Side-chain replacements in a nanobody against a DnaJ domain-containing protein

The target is a DnaJ domain-containing protein from Gammaproteobacteria, possibly one domain of a longer chain. Its site is mostly helical, with the nonpolar or aromatic Y50, L55, L60, P61, M64, I67 and A68 alongside the charged E29, R49, K58, E62, E63, R66 and K71.

Target sequence: MLNERRRQESGPAKPSEDLSTAEAYALLELKKGCSPEELKRAYRRMMNRYHPDKLASKGLPEEMMRIATEKTRKIKAAYEHLRQVHSTR

Starting nanobody: QVKLEESGGGLVQAGRSLRLSCAASEHTSSDSVLGWFRQAPGKERESVAVISLSGGRTSYADSVKGRFTISRDNAKKTLYLQMNSLKPEDTAVYYCAALSIRNLGPDSWGQGTQVTVSS

Predicted structure:
Amino acid sequence: MLNERRRQESGPAKPSEDLSTAEAYALLELKKGCSPEELKRAYRRMMNRYHPDKLASKGLPEEMMRIATEKTRKIKAAYEHLRQVHSTR
Amino acid sequence: QVKLEESGGGLVQAGRSLRLSCAASEHTSSDSVLGWFRQAPGKERESVAVISLSGGRTSYADSVKGRFTISRDNAKKTLYLQMNSLKPEDTAVYYCAALSIRNLGPDSWGQGTQVTVSS
């Protein structure tokens, strides 16, 4: 019986959940097993929270603006990752 | 919750220096931002300086650049503000704050420490 499963060039997402998937749920403030509708609603909520108008209107210190922008990028990546996970279920 | 206590305020002559300290009582996450804010009489509270804990990056209000330095001692969980070349317009109550990315701003405040700069 082979115990080694080294998959460097494997294509799509792994068949089992990994840390990247768990991190994506946490970033969107979601639980595993959420519906596609819940996923879309969470994404919209998170993107509205960090909407550029809100960031600009608060007069945030420069470092806070940088961190918020980076958070937005991570949230978008998490959403795209979970969309792929949900599409292969 | 982070609990914040400021100290080091007082009366000082223009051109002199003062160092403020802020003890963080519990803990801060690695993605926390800490900062100093100030409020002069009749004015709104304004950001003075912030420092990110994950990378130590700082930013300053234009009015204090080159004169003030924010720093953090992670072992002592203490935030500092070194204020050099003080001016009468620096007179204010200075507040230590923990900032939240989720709330896009300060989430916790200290009690404040008075700084008065005489001409």
């Amino acid at each position: 019986m082979l115990n080694e499963r080294r998959r460097q060039e494997s294509g799509p997402a792994k068949p089992s959940e990994d840390l990247s998937t768990a991190e994506a749920y946490a970033l969107l403030e979601l639980k595993k097993g959420c519906s596609p509708e819940e996923l879309k609603r969470a994404y919209r909520r998170m993107m509205n929270r960090y909407h550029p108008d809100k960031l600009a209107s608060k007069g945030l210190p420069e470092e806070m603006m940088r961190i918020a922008t980076e958070k937005t990028r991570k949230i978008k990546a998490a959403y795209e990752h979970l969309r792929q996970v949900h599409s292969t279920r | 919750q982070v609990k914040l206590e400021e100290s080091g305020g007082g009366l000082v002559q223009a051109g002199r220096s003062l160092r403020l300290s802020c003890a963080a009582s519990e803990h801060t996450s690695s993605d926390s931002v800490l900062g100093w804010f100030r409020q002069a009489p009749g004015k709104e509270r304004e950001s003075v300086a912030v420092i990110s804990l994950s990378g130590g990056r700082t930013s300053y209000a234009d009015s204090v650049k080159g004169r003030f330095t924010i720093s953090r001692d992670n072992a002592k969980k203490t935030l500092y503000l070194q204020m050099n070349s003080l001016k009468p317009e620096d007179t204010a109550v200075y507040y230590c704050a923990a900032l939240s990315i989720r709330n896009l701003g300060p989430d916790s405040w200290g009690q404040g420490t008075q700084v008065t700069v005489s001409s």

Numbering is sequential along each chain, not by an antibody scheme. All structures and binding effects are model predictions, plausible but unmeasured. Each variant is built on and compared with the baseline, the best design so far. Replacements are always in the binder.

The first variant combines V33->P in CDR1, R57->G in CDR2 and R102->D in CDR3. V33 rests on target M64, while R57 and R102 form salt bridges with target E63 and E29, respectively. Computed binding goes down, and no reliable pose emerges. Losing both bridges is a plausible cause, though the proline could also contribute.

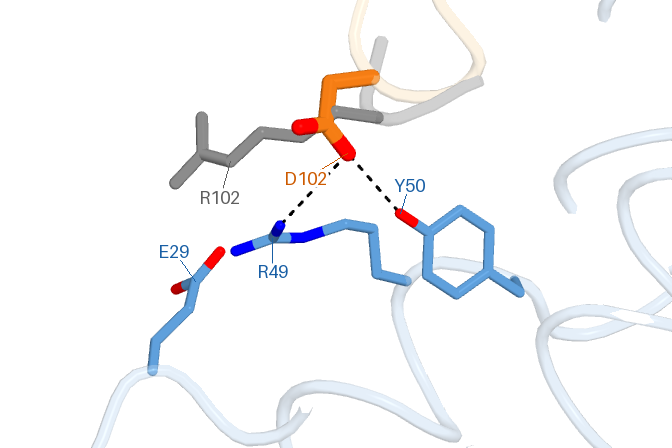
R102->D near target E29, R49 and Y50, with the old side chain gray, the new one orange and target residues blue. The close-ups each come from a single predicted structure, whose polar contacts are dashed; only those that persist from model to model count as bonds in the text.

R57->W and S59->M alter CDR2, where R57 pairs with target E63 and S59 hydrogen-bonds to its backbone. The modelled interface deteriorates, leaving the binder's placement uncertain. These largely nonpolar side chains probably suit the acidic patch poorly.

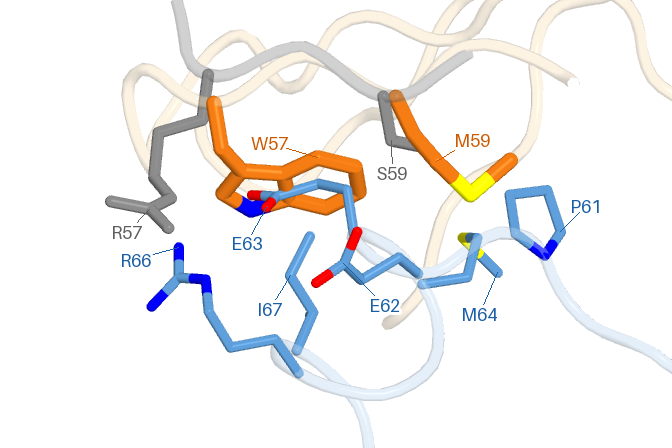
R57->W and S59->M, laid onto the baseline pose, with target P61 to M64, R66 and I67.

Next come S52->N, R102->E and L104->M. S52 lies against target E63, R102 bridges to E29 near the like-charged R49, and L104 contacts Y50, L55, K58 and L60. The combination is computed to be favorable and becomes the baseline. N52 hydrogen-bonds to target E63, while M104 reaches Y50, L55, L60, M64 and A68 and makes a backbone hydrogen bond to K58. E102 only grazes the target. The added polar bond and flexible methionine may outweigh the lost bridge.

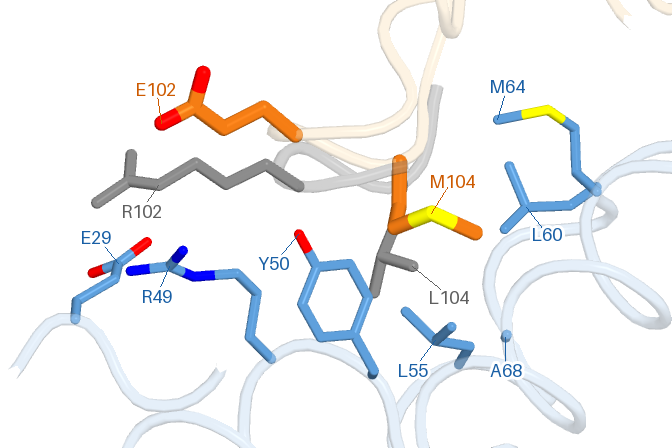
L104->M and R102->E with target E29, R49, Y50, L55, L60, M64 and A68.

V50->L, S59->Y and E102->M replace a valine against target P61 and E63, the serine bonded to the E63 backbone, and a glutamate skimming R49 and Y50. The modelled interaction gets much weaker, with no dependable pose. Larger side chains at binder positions 50 and 59 may crowd the target.

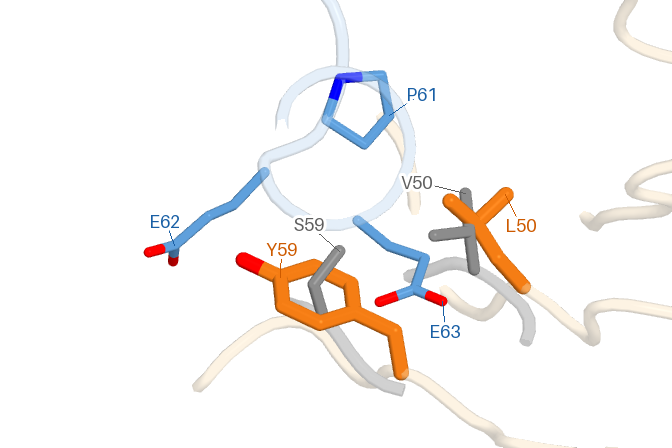
S59->Y and V50->L with target P61, E62 and E63.

R57->G is paired with S100->F in CDR3. R57 contacts target E63 and R66, whereas S100 just brushes M64. Computed binding goes down sharply, and the model cannot place the binder reliably. Glycine cannot keep the E63 salt bridge, and phenylalanine may disturb the CDR3 loop.

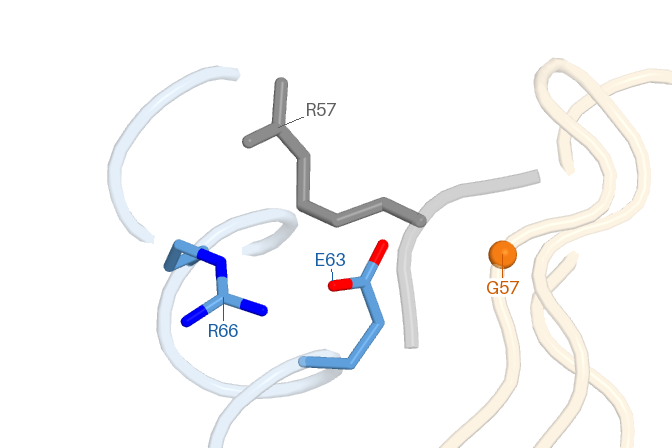
R57->G with target E63 and R66.

Another variant carries N52->Y, L99->F and E102->L. N52 bonds to target E63, L99 sits on P61 and M64, and E102 makes little contact. The set is computed to be strongly unfavorable and yields no settled pose. Aromatic rings may be too bulky at binder positions 52 and 99.

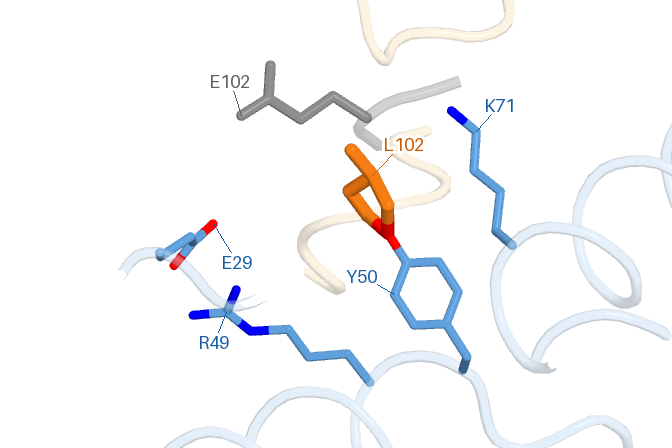
E102->L with target E29, R49, Y50 and K71.

E102->R restores the original arginine where glutamate skims target R49 and Y50, and D107->E lengthens a CDR3 residue with no steady target contact. The modelled interface improves, and both are carried forward. R102 regains its salt bridge to target E29 and lies against R49, while E107 makes no lasting contact. The bridge is the likelier cause, suggesting that the earlier gain came despite R102->E.

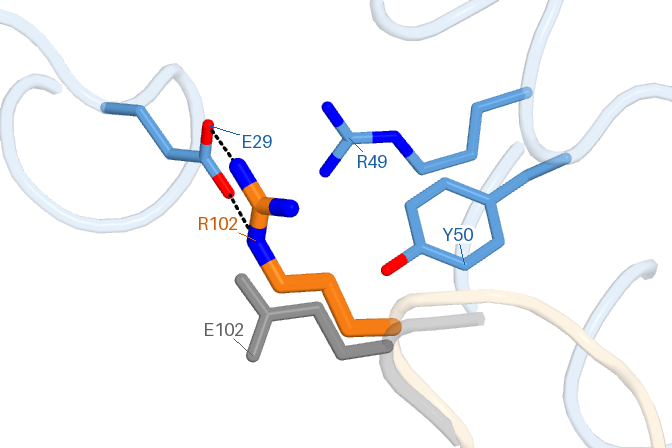
E102->R with target E29, R49 and Y50.

N52->L, S100->D and I101->K change the residues that bond to target E63, brush M64 and rest on I67, respectively. Computed binding goes down steeply, without a trustworthy pose. Leucine cannot supply the side-chain hydrogen bond, and the new charges probably fit badly beside nonpolar M64 and I67.

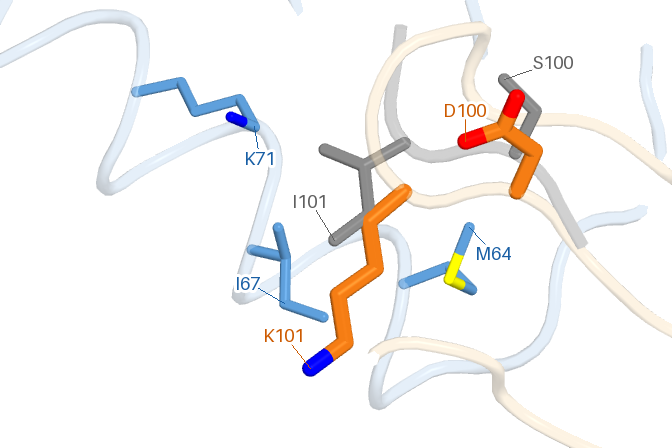
I101->K and S100->D with target M64, I67 and K71.

G55->N alters a CDR2 glycine with no steady contact, and M104->L reverts the methionine spanning target Y50, L55, L60, M64 and A68. The modelled interaction gets much weaker. N55 only grazes target E63, while L104 keeps Y50, L55 and A68 but loses L60 and M64. Backbone bonds from binder positions 103 and 104 to target K58 also disappear. Branched leucine may fill this patch less well, although losing the glycine could also strain CDR2.

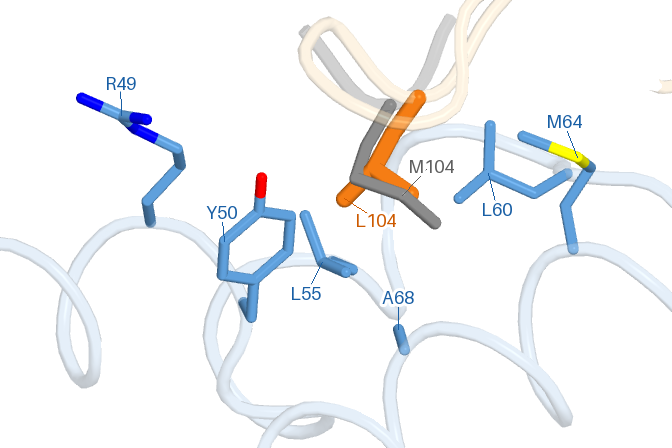
M104->L with target R49, Y50, L55, L60, M64 and A68.

S100->R and G105->K enlarge CDR3 residues that lightly touch target M64 and, for G105, L60. The modelled interface deteriorates markedly. R100 still only brushes M64, and K105 finds no steady partner. Binder N103 and M104 lose their backbone bonds to target K58, and M104 leaves L60, suggesting that the loop shifts without compensation.

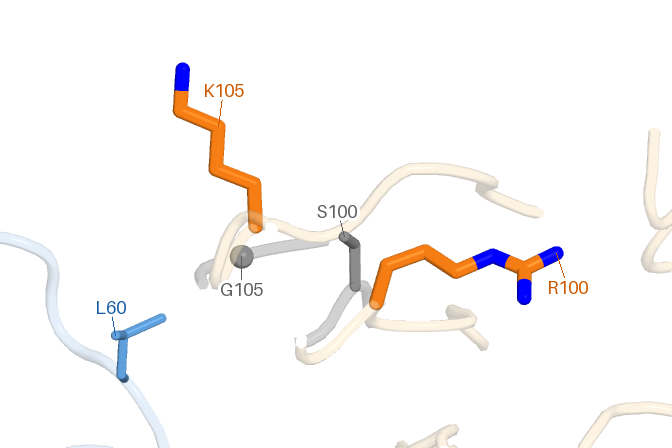
G105->K and S100->R near target L60.

I101->L and M104->Q replace the isoleucine on target I67 and the methionine in the nonpolar patch. Computed binding goes down by a large margin. L101 spreads over target Y50, M64, I67 and A68, but Q104 retreats to L55 and K58 and hydrogen-bonds to the R49 backbone. Binder S59 also loses its bond to target E63. The new contacts apparently cannot repay the loss of methionine packing and the disturbance to CDR2.

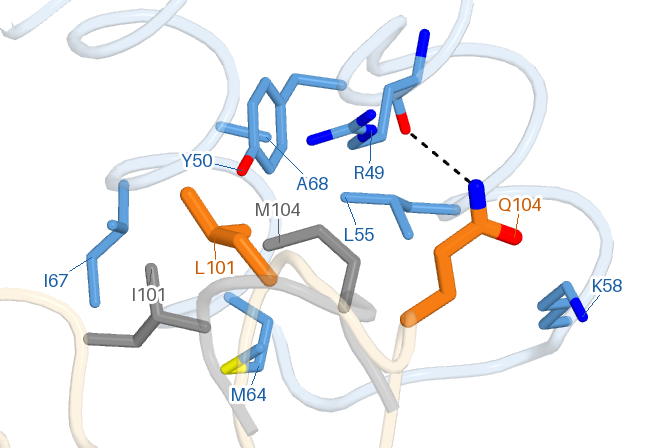
M104->Q and I101->L with target R49, Y50, L55, K58, M64, I67 and A68.

In the variant with S54->N, L99->Q and N103->L, the outgoing S54 has no steady contact, L99 covers target P61 and M64, and N103 bonds through its backbone to K58. The result is computed to be highly unfavorable, and the pose is unresolved. Polar glutamine on a nonpolar surface is one likely liability.

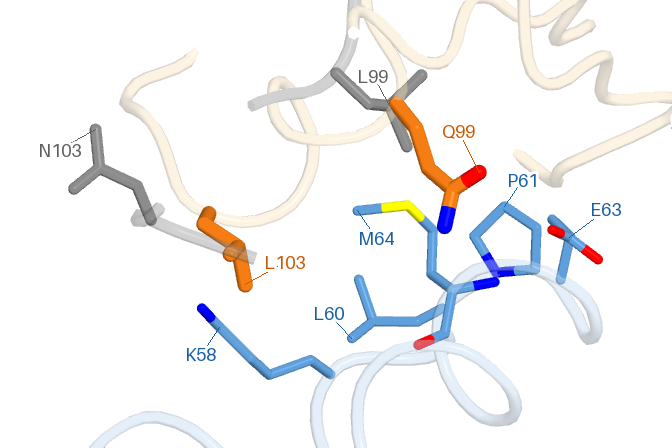
L99->Q and N103->L, laid onto the baseline pose, with target K58, L60, P61, E63 and M64.

R57->N, L99->I and M104->V affect the salt bridge to target E63, the contact with P61 and M64, and the packing around Y50 and L55. The modelled interaction gets far weaker, and no clear pose forms. Asparagine lacks the charge and valine the reach of their predecessors, so the subtler isoleucine change cannot be judged separately.

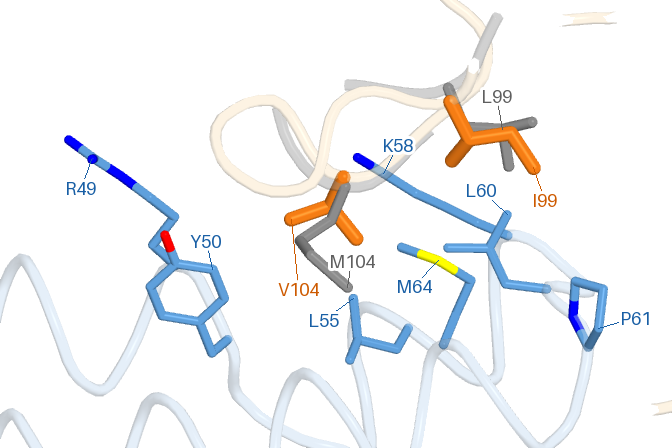
M104->V and L99->I with target R49, Y50, L55, K58, L60, P61 and M64.

V50->Y, S100->M and I101->M involve residues that meet target P61 and E63, brush M64 and rest on I67, respectively. The modelled interface deteriorates severely, with no reliable placement. As with leucine earlier, binder position 50 may lack room for a larger side chain.

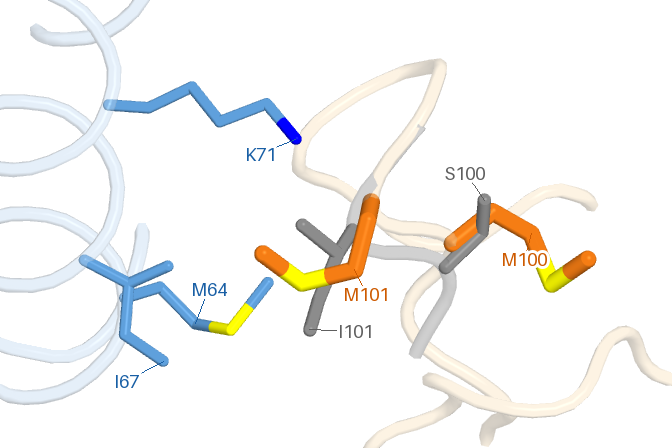
I101->M and S100->M with target M64, I67 and K71.

D31->N, N103->W and G105->R change a CDR1 residue without steady contact, the asparagine backbone-bonded to target K58, and the glycine skimming L60 and M64. Computed binding goes up, making this the baseline. W103 lies against target R49, R105 brushes M64, and N31 still has no steady partner. The K58 backbone bonds are lost, but binder R102 gains one to target Y50 and binder I101 regains M64. An indole ring suits an arginine neighbor and may explain the gain, though it is not tested alone.

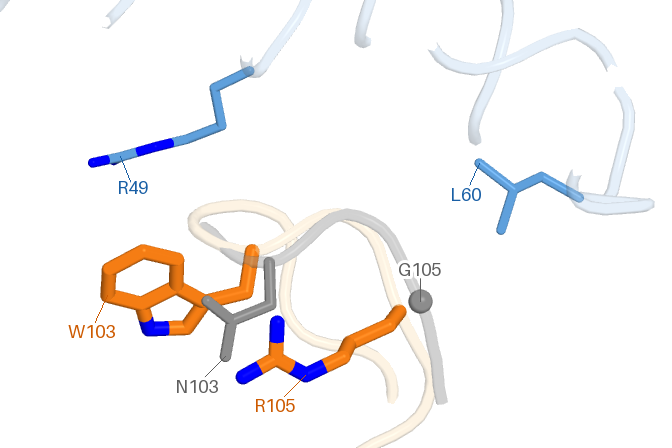
N103->W and G105->R with target R49 and L60.

V33->G, R57->K and I101->P replace the valine on target M64, the arginine paired with E63, and the isoleucine now touching M64, I67 and K71. The combination is computed to be very unfavorable and gives no dependable pose. Lysine keeps the charge, but glycine removes packing and proline may distort CDR3.

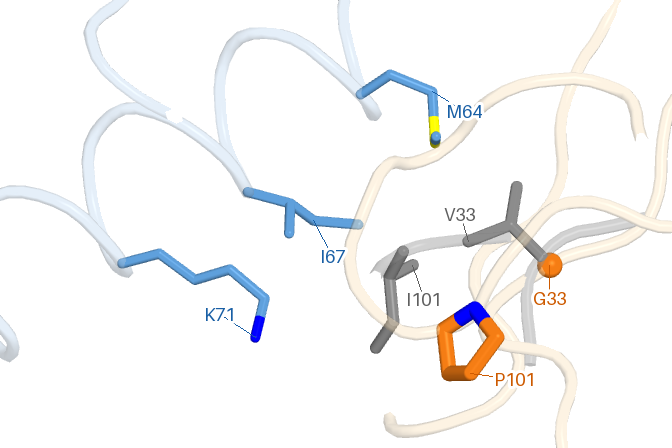
I101->P and V33->G, laid onto the baseline pose, with target M64, I67 and K71.

The best design overall carries D31->N, S52->N, N103->W, L104->M, G105->R and D107->E. Its modelled interaction is far stronger than that of the starting nanobody, and its interface is predicted with confidence.

Final nanobody: QVKLEESGGGLVQAGRSLRLSCAASEHTSSNSVLGWFRQAPGKERESVAVINLSGGRTSYADSVKGRFTISRDNAKKTLYLQMNSLKPEDTAVYYCAALSIRWMRPESWGQGTQVTVSS

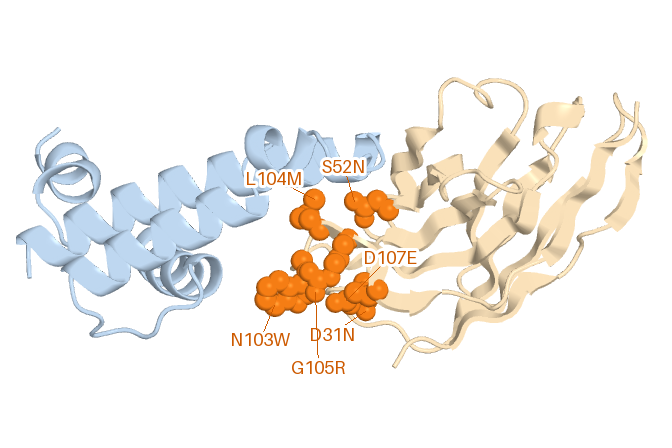
The final complex, with the target pale blue, the binder pale orange and side chains that differ from the start as orange spheres.

The predictions favor nonpolar packing around target M64, flanked by polar anchors, though grouped replacements leave individual contributions uncertain. Binder V33, L99 and I101 surround M64, compact V50 meets P61, and a long, flexible methionine at 104 spans target Y50, L55, L60, M64 and A68. Target E63 is best served by binder R57 for charge and N52 and S59 for hydrogen bonds. At the other edge, the predictions favor binder R102 paired with target E29 and W103 against R49. They argue against losing R57, adding bulk at binder positions 50 and 59, replacing the small S100, shortening M104, or putting polar or charged side chains at 99, 101 and 104.